Researcher: What makes this site hard to bind? The target is a DUF3750 domain-containing protein, and the binder is a three-helix minibinder.

Modeller: The surface mixes two demands. Much of it is greasy and aromatic, with tryptophans and phenylalanines that want nonpolar partners. Among them sit arginines and a lysine, whose positive charges want acidic or polar company. A binder has to serve both without burying a charge unpaired. The structures here are computed, and every effect on binding is likewise a model's score of the predicted interface, not a laboratory measurement.

Researcher: These are the sequences we start from.

Target: MKNPILVLLLVMLVSGCANNNWRTASREPAGIASSPVEDSRAVIEIYAADAFSWRGWFAVHPWMAIKAVNAKEYTVYEVIGWRVKRGLPALRQYTTVTPDRYWYGSKPELLLSIKGEKAELLIPKINAAIARYPWADEYSVFPGPNSNTFLAWIGQQVPELGLELPFSAIGSGYAN

Starting binder: SFIEFLKGLSREQLFQLLRAFEEELEETAEEKANEEDEEYKFMDEQLMEDAKTMIKPVKEVLQ

Predicted structure:
Amino acid sequence: MKNPILVLLLVMLVSGCANNNWRTASREPAGIASSPVEDSRAVIEIYAADAFSWRGWFAVHPWMAIKAVNAKEYTVYEVIGWRVKRGLPALRQYTTVTPDRYWYGSKPELLLSIKGEKAELLIPKINAAIARYPWADEYSVFPGPNSNTFLAWIGQQVPELGLELPFSAIGSGYAN
Amino acid sequence: SFIEFLKGLSREQLFQLLRAFEEELEETAEEKANEEDEEYKFMDEQLMEDAKTMIKPVKEVLQ
């Protein structure tokens, strides 16, 4: 039985070309995340957007944003392959008030949202899982390790999250 | 898995997929050649490497 998304991919290949211009693709905030000033609660949010260009035909790019109680910004964790080409770890950490930006033209979807006391209890477990992530310096789109490998690892290490990744999370199986 | 998905495709579908990846590789190589910003060049290099990586299993299933 054929995968419906990949069947749609084959139809799209007949009808047009992928957008390959990183420079013109939107990185604007999507308006999903609460402002830290307006919401002081601890937050765990996991986003996914279609991967850029032709990879988006069958794959998503996920990332995780966490914020402690009263923090002024979210901390975002994501795996970025081209960083390895620059001699940097694939696993990136940065802070922002807008963790929900478009991923180079693709609108993010919220896969998981936990706020308040449950987030407060789980964030230390997430931090420990991040600290022991085995592939922070590696990247491969297939079979992995990639951004989906990282989120799958987090979900395995912290099962209380109840994280479910879509079938298009190519590379999630590398964490097994 | 992705490999099992590929094994379920017809030979014609595999050739169409292979052609599409090869066309995207050529388009990205052209964009990289015209790009002057080092960061975007690294991003294009990653996209090219990803295309090359995905071509390999398609060719293996075709054999």

Researcher: Take L9A first. Binder residue L9 lies in the loop after helix 1, with no steady contact to the target. Does trimming it matter?

Modeller: L9A ranks level with the starting design, which stays the incumbent. A9 makes no steady contact either. The binder's E24 loses its packing on the target's W57, but the score hardly registers it. The likely reason is that the side chain does little at the interface in either form.

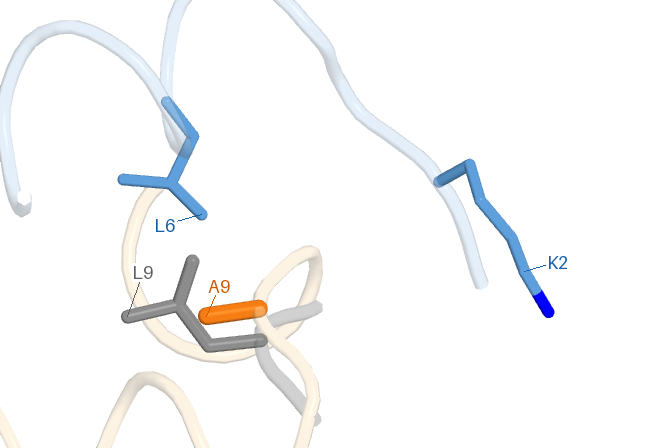
The L9A change, with the old side chain in gray, the new one in orange and the target's K2 and L6 in blue. The close-ups each come from a single predicted structure, whose polar contacts are dashed; the text goes by what most predictions agree on, which may be fewer bonds.

Researcher: Next is E49D, on helix 3. E49 forms a salt bridge with the target's K85. What does a shorter acid do?

Modeller: It makes no real difference to predicted binding, so E49 stays in the incumbent. D49 keeps the salt bridge with K85. Both side chains carry a negative charge, which probably matters more here than the small difference in length.

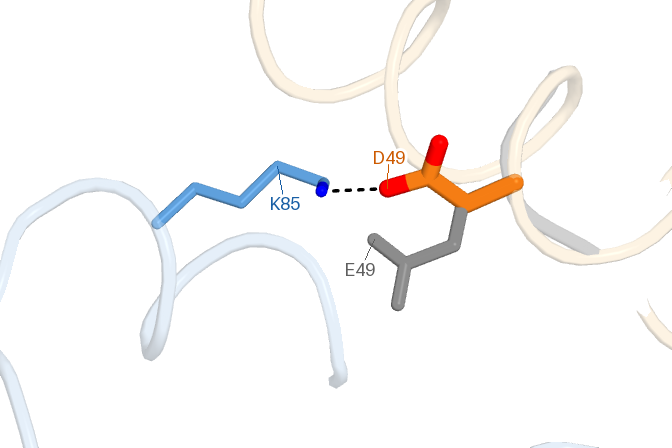
The E49D change beside the target's K85.

Researcher: Then E27I. On helix 2, E27 hydrogen-bonds to the target's N20. What if that polar group becomes a greasy one?

Modeller: The variant scores on a par with the incumbent, and E27 is kept. Isoleucine cannot make the side-chain hydrogen bond, and I27 only grazes N20. The inference is that this one polar contact adds little to the predicted total.

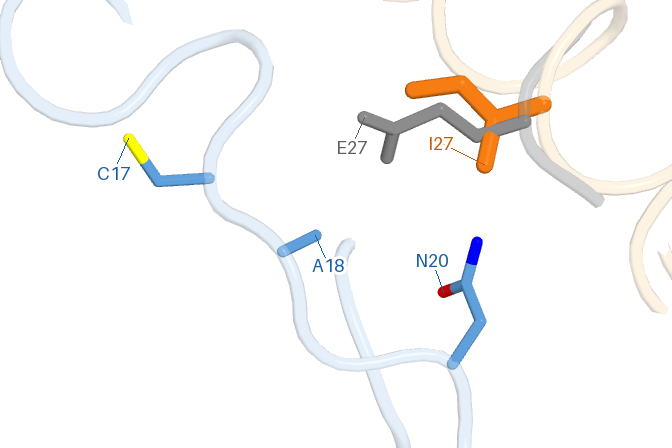
The E27I change near the target's C17, A18 and N20.

Researcher: M43 on helix 3 sits among the target's W22, W82 and Y104. How does M43W fare, with a large aromatic joining that cluster?

Modeller: M43W is inferior by the score, and the incumbent keeps M43. Methionine packs on all three aromatics, whereas the model finds no placement of the tryptophan variant reliable enough to read contacts from. One plausible reason is size: the rigid indole may be too bulky for a space that flexible methionine fills.

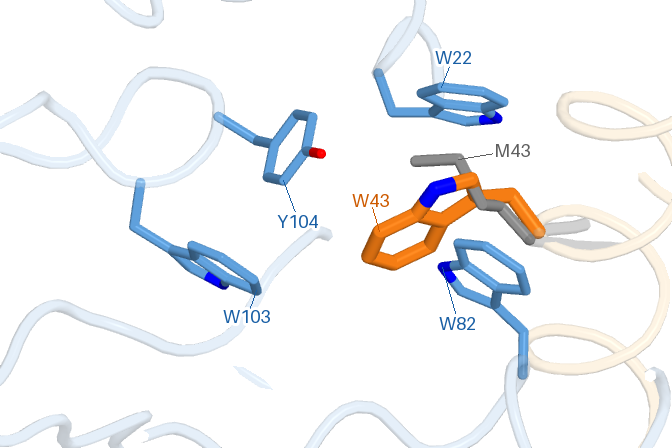
The M43W change among the target's W22, W82, W103 and Y104.

Researcher: Would a smaller ring settle there? Consider M43F.

Modeller: It too is a poorer predicted binder, so M43 remains. Again the predicted placement is too uncertain to say what F43 touches. With both aromatics ranking lower, a rigid ring seems to suit this pocket less well than methionine's flexible chain, though that is an inference without contacts to confirm it.

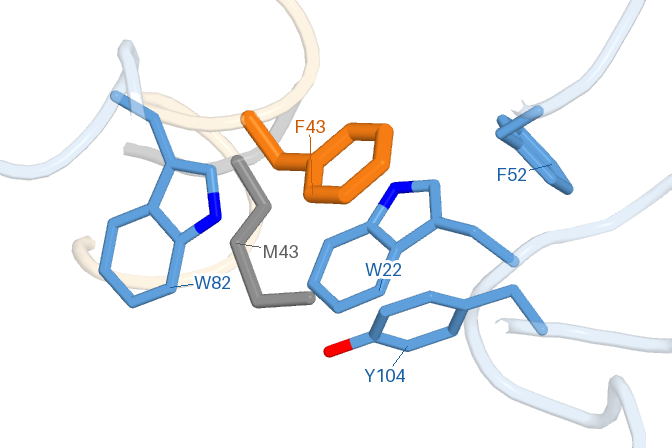
The M43F change among the target's W22, F52, W82 and Y104.

Researcher: Now F5W, on helix 1. F5 has no steady contact with the target. What does the larger aromatic do?

Modeller: F5W is predicted to boost binding and becomes the new incumbent. W5 shows no steady contact of its own in this model, but the binder's F2, on the same helix, now also packs on the target's I170. Tryptophan's extra nonpolar surface may help helix 1 sit against the target, though the contacts only hint at this.

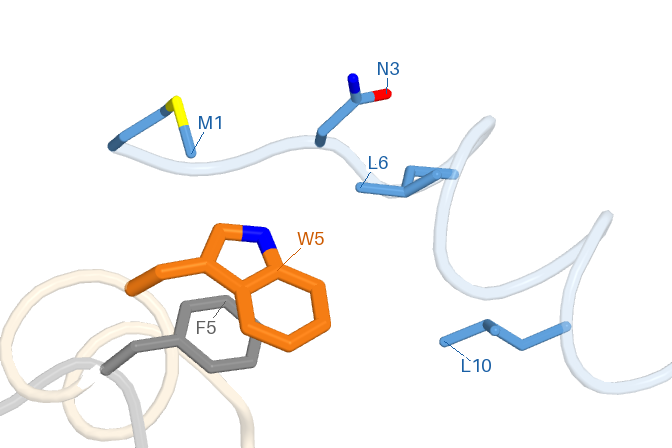
The F5W change near the target's M1, N3, L6 and L10.

Researcher: With W5 in place, look at Y40R. Y40 on helix 3 packs on the target's W22 and R23. Can arginine replace it?

Modeller: Y40R ranks lower, so Y40 stays. R40 still packs on both residues, but it brings a positive charge close to R23, which is positive too. The binder's E31 and D44 gain salt bridges with R23, while L47 loses its packing on R55. The likely cost is the like charge, together with the lost aromatic ring, and the new salt bridges do not make up for it.

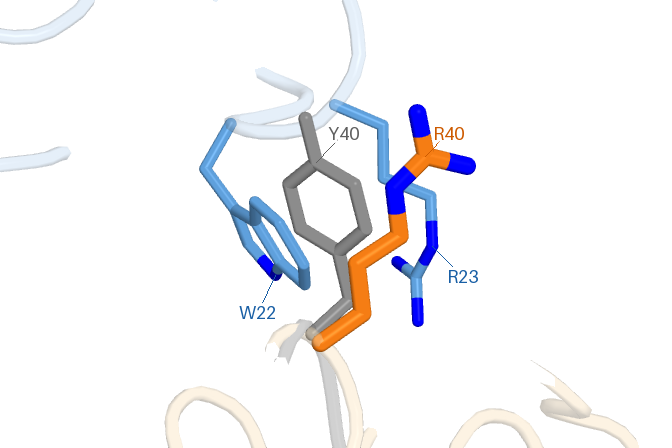
The Y40R change beside the target's W22 and R23.

Researcher: E36K reverses a charge in the loop between helices 2 and 3. E36 has no steady contact with the target. Is the charge felt?

Modeller: Hardly: the variant and the incumbent are tied by the score, and E36 is retained. K36 makes no steady contact either, so the charge probably sits too far from the target to count for much.

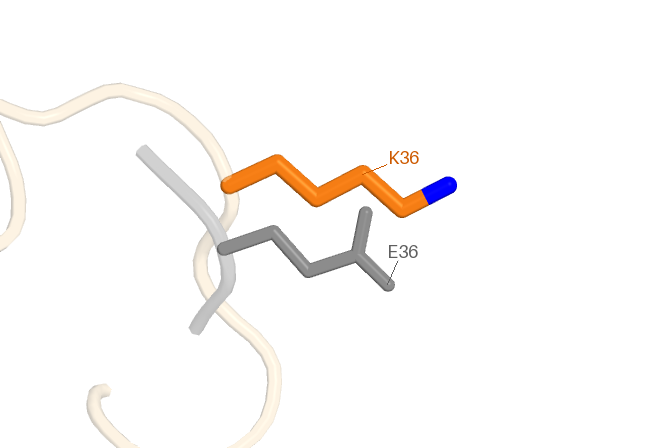
The E36K change, with no target residue close enough to be drawn.

Researcher: And E24L, on helix 2? E24 packs on the target's W54 and W57, so leucine might look at home.

Modeller: It is predicted to diminish binding, and the incumbent keeps E24. L24 holds on to W54 but trades W57 for S15. Elsewhere, the binder's F2 loses F58 and I170, and I3 loses F142. New contacts appear too, including a salt bridge from E31 to R23, yet the total is worse. Leucine's lack of a polar group may be a poor fit beside the polar residues at this edge.

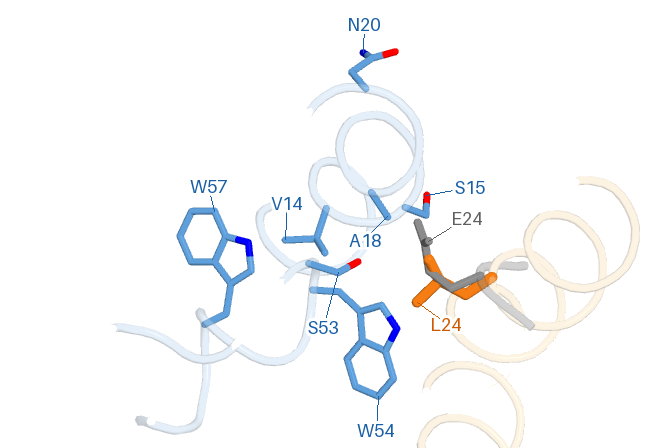
The E24L change near the target's V14, S15, A18, N20, S53, W54 and W57.

Researcher: Two changes come together next, F42W/E45Y on helix 3. F42 packs on the target's K85 and R86, and E45 packs on K85. Do bigger aromatics help over these basic residues?

Modeller: The pair makes a poorer predicted binder, and neither change is carried forward. W42 still packs on K85 and R86, and Y45 still packs on K85, so the listed contacts do not explain the drop. Added bulk is one possible cause, but the pair cannot show which change is responsible.

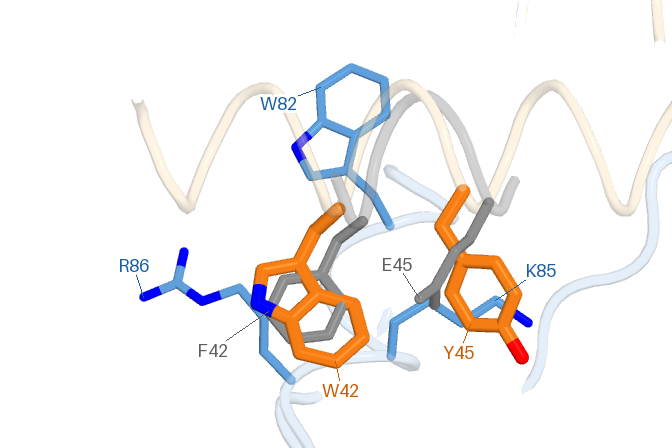
The F42W/E45Y changes beside the target's W82, K85 and R86.

Researcher: What about Q16R/E45Q? Q16, on helix 2, has no steady target contact, and E45 is the same residue on K85.

Modeller: This variant is inferior to the incumbent, which keeps Q16 and E45. R16 reaches only the fringes of the target's L8 and M12, both nonpolar, and offers them a charge they cannot pair with. Q45 still packs on K85 but no longer carries a negative charge near that lysine. Either could contribute, and the two are not separated.

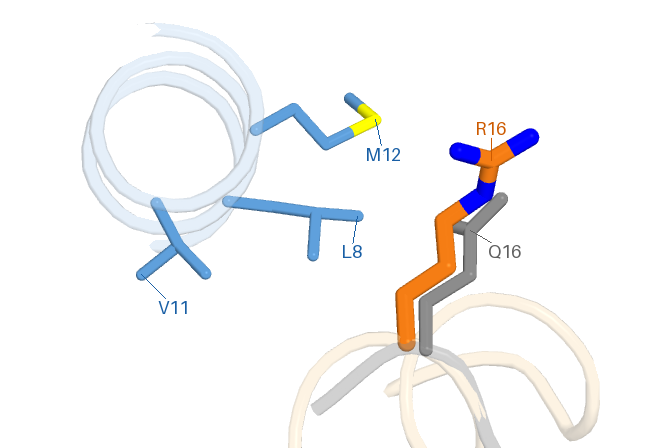
The Q16R change near the target's L8, V11 and M12.

Researcher: D50G/P57R also changes two sites on helix 3. D50 packs on the target's W54, R55 and V141 and forms a salt bridge with R55, while P57 packs on F142. What follows?

Modeller: Predicted binding falls a long way, and D50 and P57 both stay. No trustworthy placement emerges, so the new contacts are unknown. Glycine has no side chain to pair with R55, and arginine puts a charge where a nonpolar residue had met F142. Both are plausible costs, but their shares cannot be told apart.

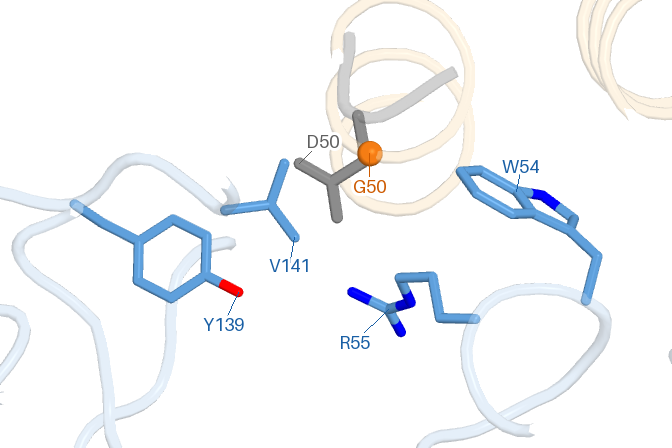
The D50G change laid onto the earlier design's pose, with the target's W54, R55, Y139 and V141.

Researcher: Back to the basic patch with F42A/E45A, which shrinks both side chains facing K85 and R86. How does it compare?

Modeller: It ranks higher, and the incumbent now carries A42 and A45 along with W5. A42 keeps its packing on R86 but drops K85, and A45 still packs on K85. The binder's D44 gains a salt bridge with R23. Small side chains may relieve crowding over the basic residues, but the gain belongs to the pair, not to either alanine alone.

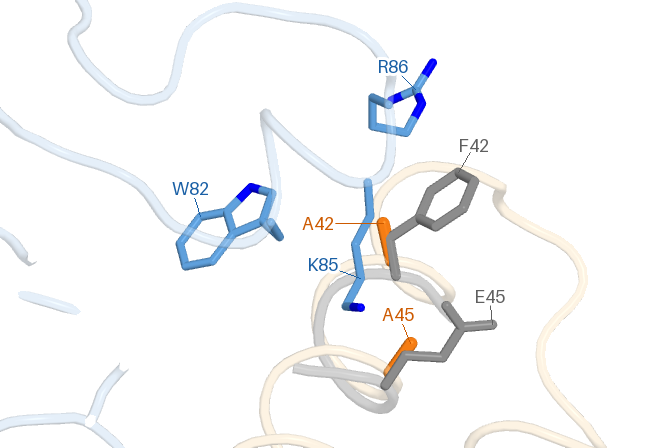
The F42A/E45A changes beside the target's W82, K85 and R86.

Researcher: P57 now gets a change of its own, P57V, near the end of helix 3. Does valine do the same job against F142?

Modeller: P57V is a better predicted binder and joins the incumbent. V57 still packs on F142, so the nonpolar match is kept. The contact list even shows losses, since the binder's M54 no longer packs on V141 or F142. The gain is therefore not explained by contacts. Valine may simply suit a helix better than proline, which cannot supply the usual backbone hydrogen bond.

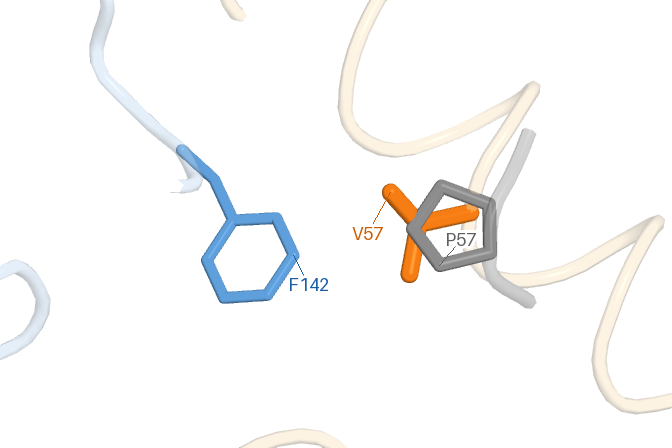
The P57V change beside the target's F142.

Researcher: E30R swaps acid for base on helix 2, where E30 has no steady contact with the target. Any effect?

Modeller: None to speak of by the score, and the incumbent keeps E30. R30 makes no steady contact either, so even a reversed charge seems to go unnoticed at this distance.

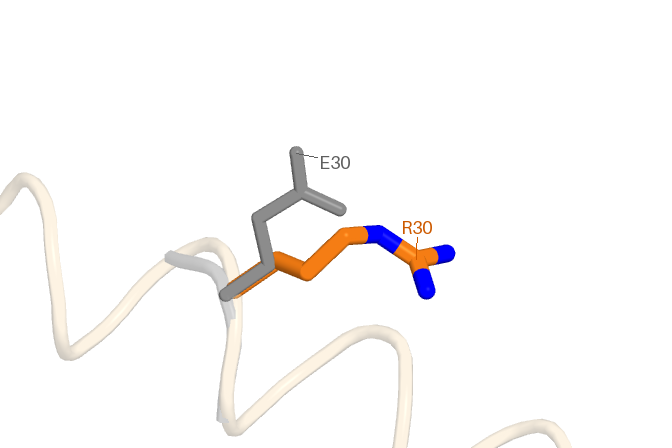
The E30R change, with no target residue close enough to be drawn.

Researcher: Then F21N/A42P. F21 on helix 2 packs on the target's W54, W57 and F58, and A42 is one of the recent alanines, packing on R86.

Modeller: The variant ranks far below the incumbent, which keeps F21 and A42. N21 holds W54 and gains a hydrogen bond to R55, but loses W57 and F58. P42 still packs on R86. Among other losses, the binder's D44 gives up its hydrogen bond to W22, and L47 its packing on W54. Replacing an aromatic with a small polar group on a greasy surface is a likely cost, and proline within a helix is another; the pair does not divide the blame.

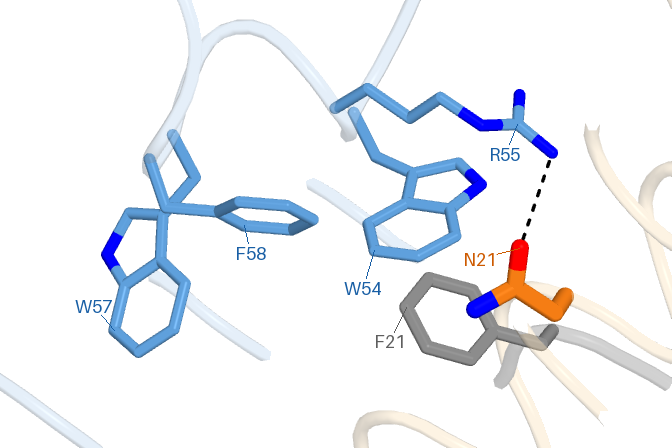
The F21N change among the target's W54, R55, W57 and F58.

Researcher: And F15K, also on helix 2? F15 has no steady target contact, so this trades a greasy side chain for a charged one away from the interface.

Modeller: It neither gains nor loses by the score, and F15 stays. K15 makes no steady contact with the target, which fits a position that has little direct say in predicted binding.

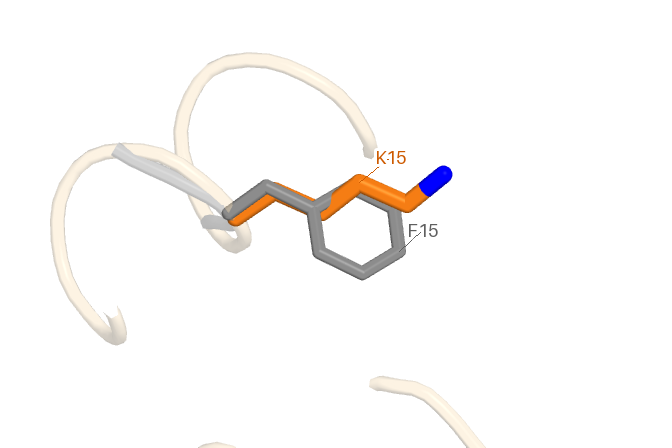
The F15K change, with no target residue close enough to be drawn.

Researcher: So where does the design end up?

Modeller: The overall best is the incumbent carrying F5W, F42A/E45A and P57V. It ranks far above the starting design, and its predicted interface is confident. In this final model W5 does reach the target, packing on P4, I5, F58 and F167.

Final binder: SFIEWLKGLSREQLFQLLRAFEEELEETAEEKANEEDEEYKAMDAQLMEDAKTMIKVVKEVLQ

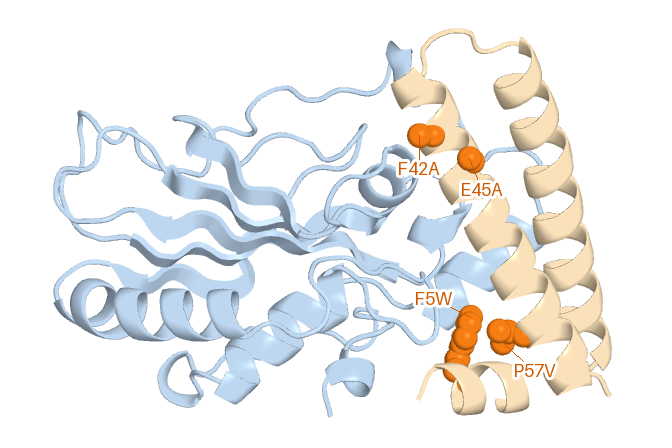
The whole final complex, with the target in pale blue, the binder in pale orange and the side chains that differ from the start as orange spheres.

Researcher: What, then, does this target want from a binder?

Modeller: The predictions favor a nonpolar face on helix 1, with F2 and I3 near the target's F142 and tryptophan at position 5. On helix 2 they favor keeping an aromatic at F21 against W54, W57 and F58, though its replacement was only seen alongside A42P. Glutamate outranks leucine at position 24, so greasier is not always better, even near tryptophans.

Helix 3 carries much of the interface. Methionine at 43 outranks both tryptophan and phenylalanine among W22, W82 and Y104. Tyrosine at 40 outranks arginine beside R23, where acids such as E35 and D44 are better company. An acid at 49 suits K85, and aspartate and glutamate score alike. D50 is worth keeping for its salt bridge with R55, with the caution that its loss was only modelled together with P57R.

Over K85 and R86, alanines at 42 and 45 are favored as a pair, while the larger aromatic pair ranks lower. At 57, valine beats proline against F142; arginine there belongs to a variant that fares badly, but is not isolated.

What to avoid is a positive charge beside R23, and probably bulk over K85 and R86 or rigid rings at 43. Positions 9, 15, 30 and 36 tolerate the changes modelled here, as does 27 despite its hydrogen bond to N20, so they offer freedom to tune other properties.